# Fitting an antibody to a DUF3805 protein

The target is a DUF3805 domain-containing protein from Mesorhizobium.

Target sequence, possibly a single domain: MIVQFHGITFDAPIGWEDVTDDLPGRSPPTLAKASDAGGALQFSIAKYRSGEKPNANFEALRSFMTEFCRNNFIDVERIFTTEFGDVMCVGVSSQTTDQTFSAWYLSDGSDFAFVTYLAQGDEYDLIDEELGEAREIISSISFG

Its binding site consists mostly of loops. One stretch runs from Glu17 to Gly25, another surrounds Ser35 and Asp36, and a third runs from Gln120 to Glu129, with Asp98 also contributing.

The binder is an antibody Fv that starts as: VH: QVQLQESGPGLVKPSETLSLTCTVSGFSASTNDVHWVRQAPGKGLEWLGVIYSKGRTKYNTPFTSRLTISVDTSKNQFSLKLSSVTAADTAVYYCARGRFHFLEHWGQGTLVTVSS VL: EIVLTQSPDFQSVTPKEKVTITCRASQSVNLLLHWYQQKPDQSPKLLIKHVEKLASGIPSRFSGSGSGTDFTLTINSLEAEDAATYYCQQSYRSPWTFGQGTKLEIK

A model of the two together, with the target as the first chain:
């Protein structure tokens, strides 16, 4: 199902909902399934509007992700790069005994998104299925 | 409008199996969690377990050997079976719709008494 | 399992007074803490979700706060209809657990 969400567009599997209003008022835009593992995608989106065009590239995205990983004690060797059509992506995944985390920096050169998936607990089969659906969402992001 | 309704026998003999049905409307069993919670007379709430939308279950530790939660998505019905009951299993039993970590809607509850 | 301890267990209160109920978790539950109201002979009702967000239809005299291990439910200007038992509930780890409950009665 094609979804418009805070200035980006993506294809979401059945059961994913905007749950931002269920969270404290300072929470970033948040997408989650009504059911399943209870993990959530959170979005930080920056749209180019005026001034100097950002000209984001893979080197910039990888640098941002490298700094994020260092600040959060994630092994930088887990960083990967890919692309989905015109959208560059630099991502990372990490799983500990009590949480599962993934993060993605995405850009089409002008617009930018940082997206995280976080699920608490040790129900890894449910979490891994939900994260698979989250990755489908990430792979379909369009900045318009 | 979301509704949940528990049903089943109010009296169950010791050592037998307690069997309850939760009939739901206003949401689909295929896209929502249903939780079971019970409350012994005059006591607090006790989480029994959950069935997730894809049919997987999780049970509170004391109940893992006796509890079965299931769903019939064609009937929008959930079931709870608790085997080998004793007087300690006398309680009001609730089904509740889980959504994003909280129990949003609750059934009326049904009292089950375990007695000879 | 995560134990939730509420305080007080029971309180008799005068209408229009401010009431504070606390919930302490045995380990951090981040923001995955919710409150339910149960009136006599009724089902529990969701009151507050994710620490501070009021459920639909809940009066603004109710509020929640806290994070991590220490959480508070506040009722500003108590009304007679607020006589009930209040439960906190965590969803950070399975099994989900409830506090033992706090019963409020009106003087």

Binder residues are marked HC (heavy chain) or LC (light chain) and numbered sequentially along each chain; unmarked residues belong to the target. All structures and binding outcomes here are computed predictions, not measurements.

## Around Asp22 and Pro24

What does HC Arg99Ser/LC Arg93Gly do to the starting design? The predicted effect is strongly negative. HC Arg99 forms salt bridges with Glu17 and Asp22, and LC Arg93 with Asp98. Small neutral replacements cannot pair these charges, which may be why the design has no reliable bound structure.

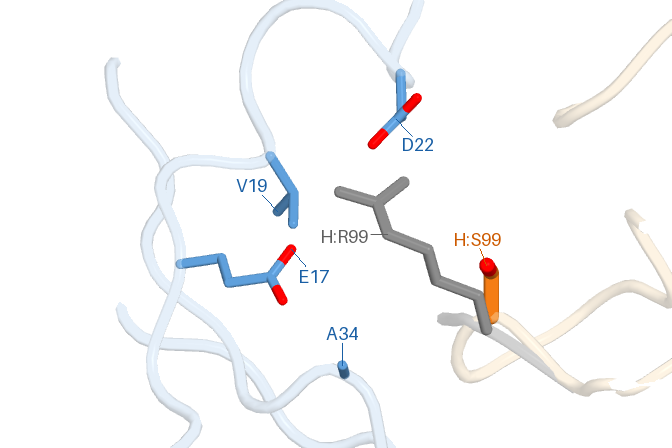
HC Arg99Ser overlaid on the earlier pose, with the old side chain gray, the new one orange, and target Glu17, Val19, Asp22 and Ala34 blue. Here and below, any dashes link polar atoms that lie close in one sampled model; only those that persist from model to model count as bonds in the text.

How does LC Lys49Tyr/Arg93His fare? Its predicted effect is also strongly negative, and its placement is uncertain. LC Lys49, a framework residue, lies against Asp22 and pairs with its charge. The new rings supply bulk but probably replace neither that salt bridge nor the one to Asp98.

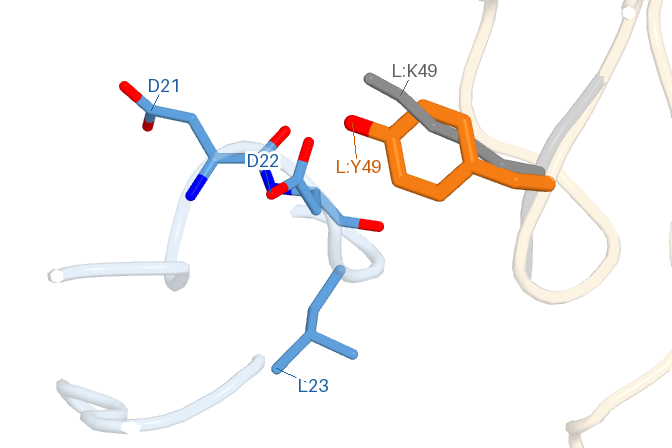
LC Lys49Tyr overlaid on the earlier pose, beside target Asp21, Asp22 and Leu23.

What about LC Glu52Asp? The predicted effect is sharply negative, so the start remains the running best. The glutamate rests on Pro24. Aspartate keeps the charge and may lack the reach, but with no dependable pose, the contacts cannot explain so large a drop.

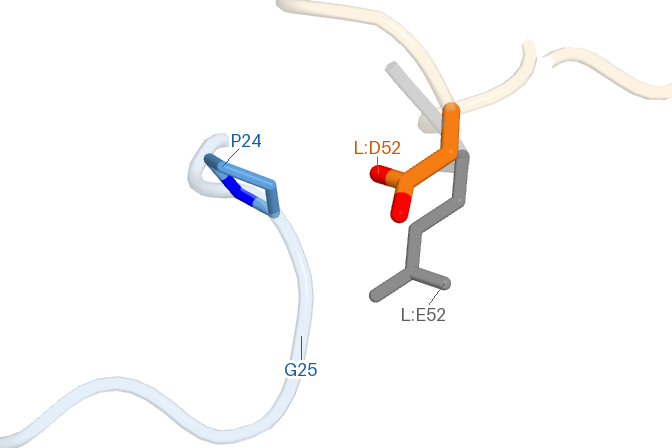
LC Glu52Asp beside target Pro24 and Gly25.

What follows from HC Lys58Arg/LC Lys53Arg? The predicted effect is positive, and this becomes the running best. HC Arg58 keeps the salt bridge to Glu123 and adds one to Asp122. LC Arg53 hydrogen-bonds to the backbone of Leu23 as well as that of Asp21. Arginine's broad charged tip can engage several partners, a plausible advantage, though neither edit can be credited alone.

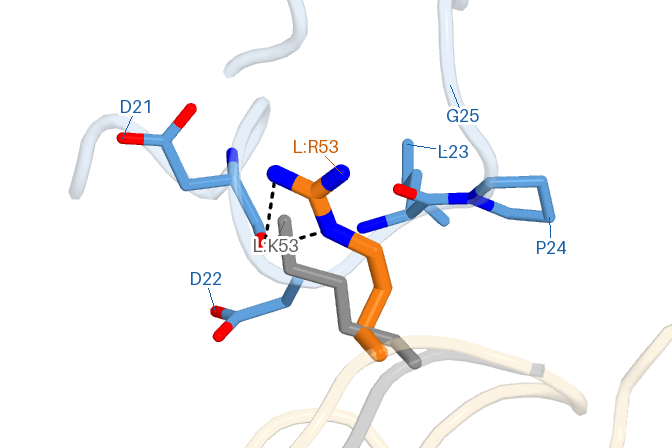
LC Lys53Arg along target residues Asp21 to Gly25.

## The Asp36 loop and its flanks

How does HC Tyr52Arg compare? It has a positive predicted effect and is carried forward. The tyrosine lies against Asp36, Ala37, Glu123 and Leu126; arginine stays against Asp36 and forms a salt bridge with Glu123. HC Asn32 and HC Ser53 gain hydrogen bonds to the loop, while HC His35 loses its own. Between these acids, charge pairing seems worth more than aromatic packing.

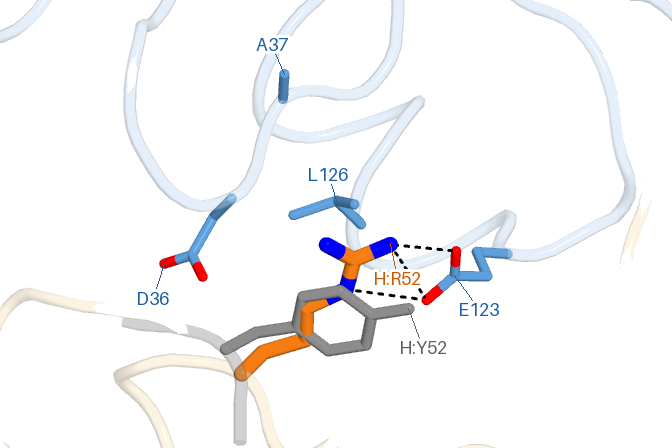
HC Tyr52Arg among target Asp36, Ala37, Glu123 and Leu126.

What happens with HC Arg52Tyr/LC Arg53His? The predicted effect is strongly negative, and no convincing pose emerges. Tyrosine gives up the salt bridge to Glu123, while the shorter, mostly neutral histidine may miss the backbone of Asp21 and Leu23.

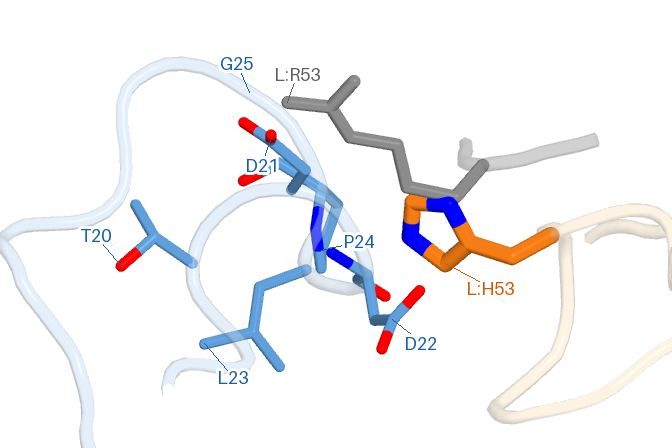
LC Arg53His along target residues Thr20 to Gly25.

Where does HC Asp33His/Arg52Lys lead? To a large negative predicted effect, with the binder's position unresolved. HC Asp33 hydrogen-bonds to the backbone of Asp36 but sits near its like charge. Histidine would remove that repulsion, so perhaps its ring fits poorly, or lysine cannot stand in for arginine.

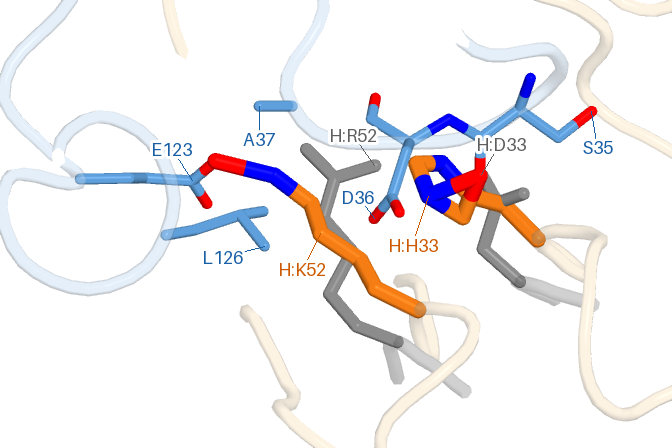
HC Asp33His/Arg52Lys near target Ser35, Asp36, Ala37 and Glu123.

What does HC Gly98Lys bring? The predicted effect is negative. Glycine makes no consistent target contact, whereas lysine bonds to the backbone of Ala37. However, HC Asn32, HC Asp33 and HC Ser53 each lose a hydrogen bond to Ser35 or Asp36, suggesting that the added side chain disturbs its neighbours.

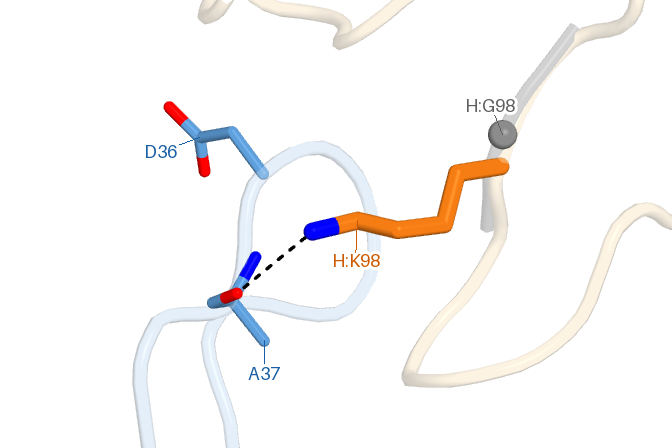
HC Gly98Lys beside target Asp36 and Ala37.

And HC Asp33Asn/LC Arg53Lys? Here the predicted effect is positive, and both edits enter the running best. HC Asn33 hydrogen-bonds to Asp36 and the backbone of Ser35, while HC Arg52 gains a salt bridge to Asp36 and a bond to the backbone of Ala37. LC Lys53 still touches Asp21 and Asp22 but lacks arginine's backbone bonds. Replacing a repelling charge with a similarly sized amide is the likelier benefit, although the edits are not tested separately.

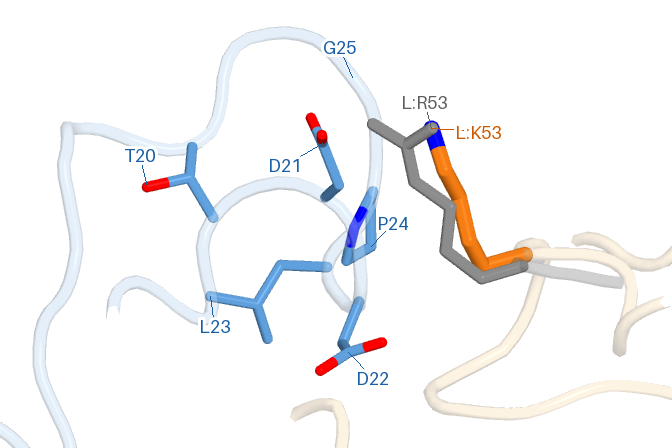
LC Arg53Lys along target residues Thr20 to Gly25.

## From the Glu129 helix to the Val19 patch

What comes of HC Thr31Phe/Arg56Ile? A negative predicted effect. HC position 31 only grazes Ser35 and Asp36 with either side chain. HC Arg56 lies along Asp125 and Leu126 and pairs with Glu129, whereas isoleucine merely brushes Glu123 and Leu126. The lost reach and charge probably account for the decline.

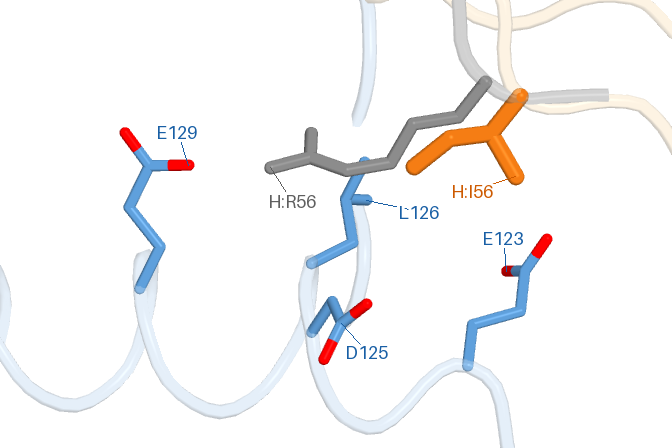
HC Arg56Ile near target Glu123, Asp125, Leu126 and Glu129.

How does the interface take HC Arg56Val/Arg99Leu? The predicted effect is strongly negative, with no trustworthy pose. The arginines pair with Glu129 and with Glu17 and Asp22, respectively. Hydrocarbon side chains would offer those acids nothing in return for displaced water.

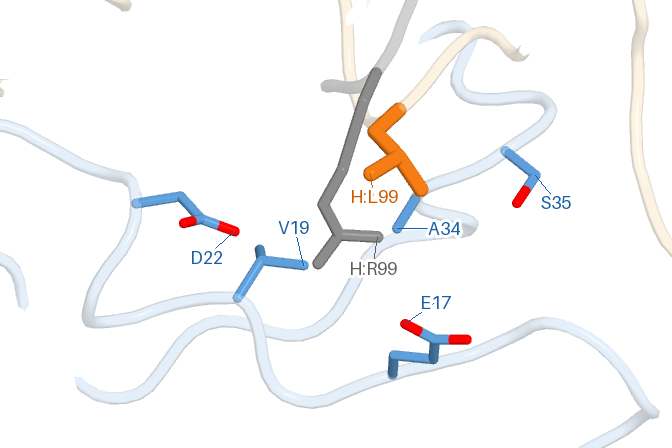
HC Arg99Leu near target Glu17, Val19, Asp22 and Ala34.

What if the edit is HC Ser53Phe? Its predicted effect is steeply negative. Serine hydrogen-bonds to Asp36 through both backbone and side chain; phenylalanine only leans against it. HC Asn33 and HC Arg52 also lose their bonds to Asp36, so one bulky ring appears to disrupt a whole polar network.

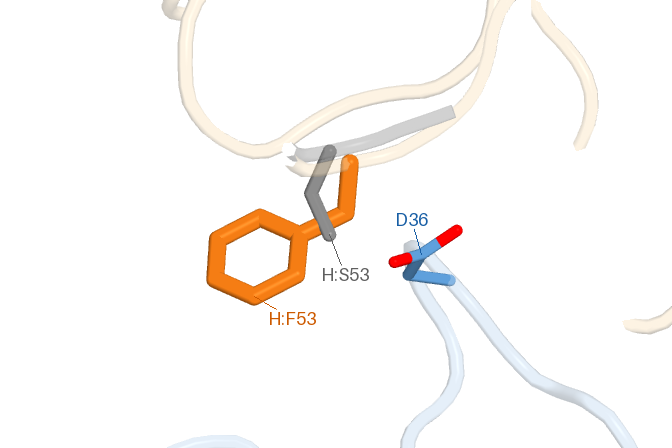
HC Ser53Phe beside target Asp36.

How about HC Arg58Lys/Phe100Ile? The predicted effect is strongly negative. Lysine preserves the salt bridge to Asp122. Isoleucine keeps phenylalanine's contacts with Val19, Asp22 and Ala34 but loses Leu23, Ala32 and Ala40. Poorer coverage of this largely hydrophobic patch is the likelier cause, though the paired edit leaves room for doubt.

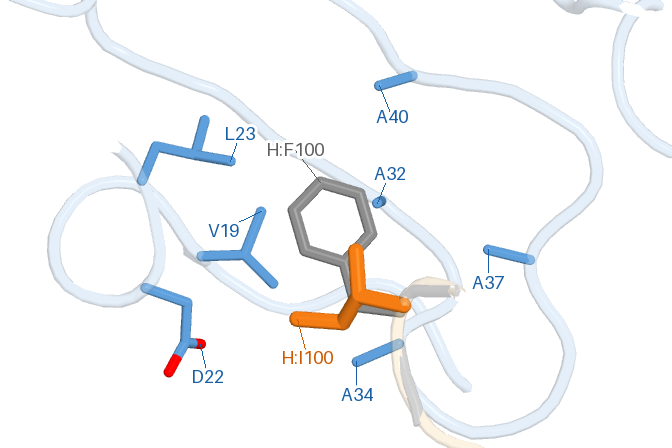
HC Phe100Ile among target Val19, Leu23, Ala32, Ala34 and Ala40.

## Between Asp36 and Glu123

What does HC Arg52Lys/LC Asn30Gln do? It has a large negative predicted effect. Lysine pairs with Glu123 but loses arginine's hold on Asp36 and Ala37, and HC Asn33 loses bonds to the same loop. LC position 30 goes from no regular contact to skimming Gln120. Positive charge alone seems insufficient at HC position 52.

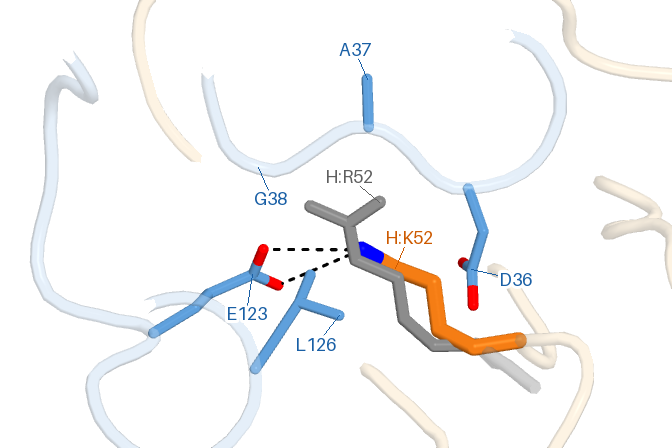
HC Arg52Lys near target Asp36, Ala37 and Glu123.

And with HC Arg52Thr/Arg99Val? The predicted effect is again strongly negative, and the complex cannot be modelled with confidence. Both replacements are short and neutral, presumably forfeiting salt bridges to Asp36 and Glu123 on one side and Glu17 and Asp22 on the other.

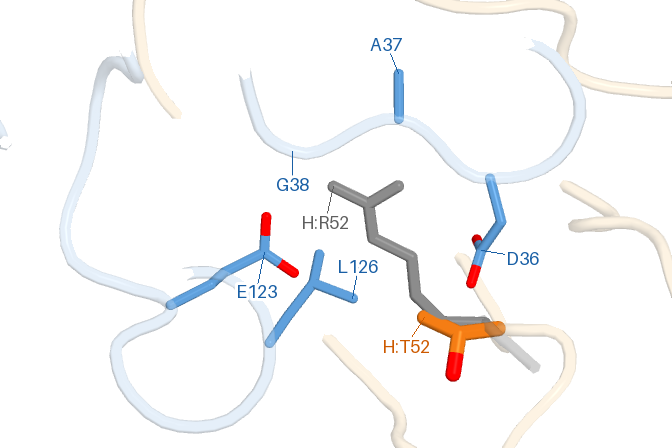
HC Arg52Thr overlaid on the earlier pose, near target Asp36, Ala37 and Glu123.

How does HC Arg52Leu/LC Lys53Tyr turn out? Heavily negative in predicted effect, with no settled pose. Leucine cannot reproduce arginine's polar bonds, and tyrosine removes a positive charge beside Asp21 and Asp22. Either loss could contribute.

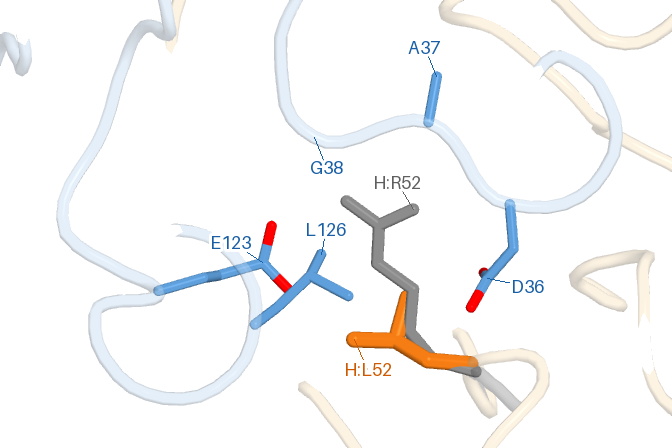
HC Arg52Leu overlaid on the earlier pose, near target Asp36, Ala37 and Glu123.

What results from HC Arg52Tyr/LC Leu31Ile? The predicted effect is strongly negative. LC position 31 touches Pro24 either way. Tyrosine rests on Leu126 in place of arginine's bonds to Asp36, Ala37 and Glu123, and HC Asn33 loses its bond to Asp36, pointing again to a disrupted loop network.

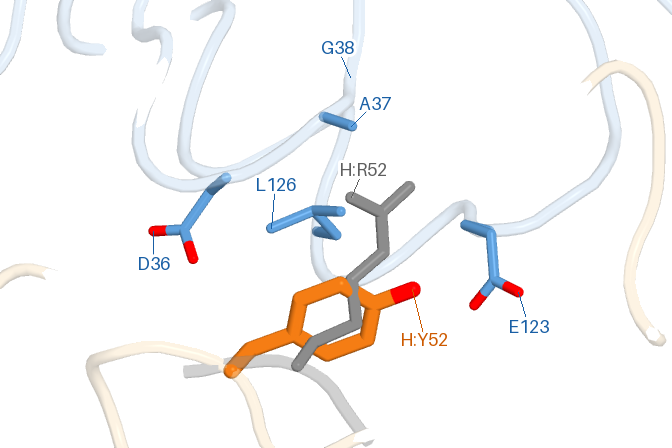
HC Arg52Tyr among target Asp36, Ala37, Glu123 and Leu126.

## The whole interface

The best design overall carries HC Asp33Asn/Tyr52Arg/Lys58Arg, with the LC back at its starting sequence. Relative to the start, the predicted effect is strongly positive, and the interface is modelled with confidence.

Its sequence is: VH: QVQLQESGPGLVKPSETLSLTCTVSGFSASTNNVHWVRQAPGKGLEWLGVIRSKGRTRYNTPFTSRLTISVDTSKNQFSLKLSSVTAADTAVYYCARGRFHFLEHWGQGTLVTVSS VL: EIVLTQSPDFQSVTPKEKVTITCRASQSVNLLLHWYQQKPDQSPKLLIKHVEKLASGIPSRFSGSGSGTDFTLTINSLEAEDAATYYCQQSYRSPWTFGQGTKLEIK

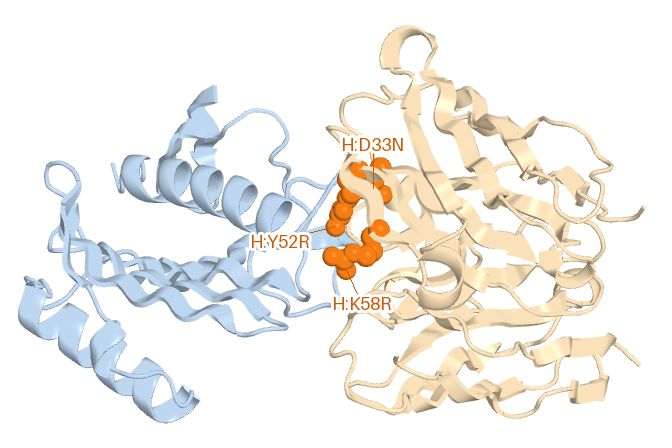
The final complex, with the target pale blue, the binder pale orange, and HC Asp33Asn/Tyr52Arg/Lys58Arg as orange spheres.

The predictions favor long, positive side chains facing this target's acids. HC Arg52 spans Asp36 and Glu123, HC Arg99 meets Glu17 and Asp22, HC Arg56 meets Glu129, and HC Arg58 meets Asp122. LC Lys49 and LC Arg93 pair with Asp22 and Asp98. Of these, only HC Arg52 is supported by an edit made alone.

They also favor compact, neutral hydrogen-bonding residues at the Asp36 loop, namely HC Asn33 and HC Ser53. HC Phe100 supplies a broad ring for the Val19 patch, and beside Pro24, LC Glu52 is preferred to aspartate.

The changes to avoid are those that strip salt bridges, put an acid next to Asp36, or add bulk at HC positions 53 and 98. Even an edit that conserves charge can weaken predicted binding, so reach and shape deserve equal attention.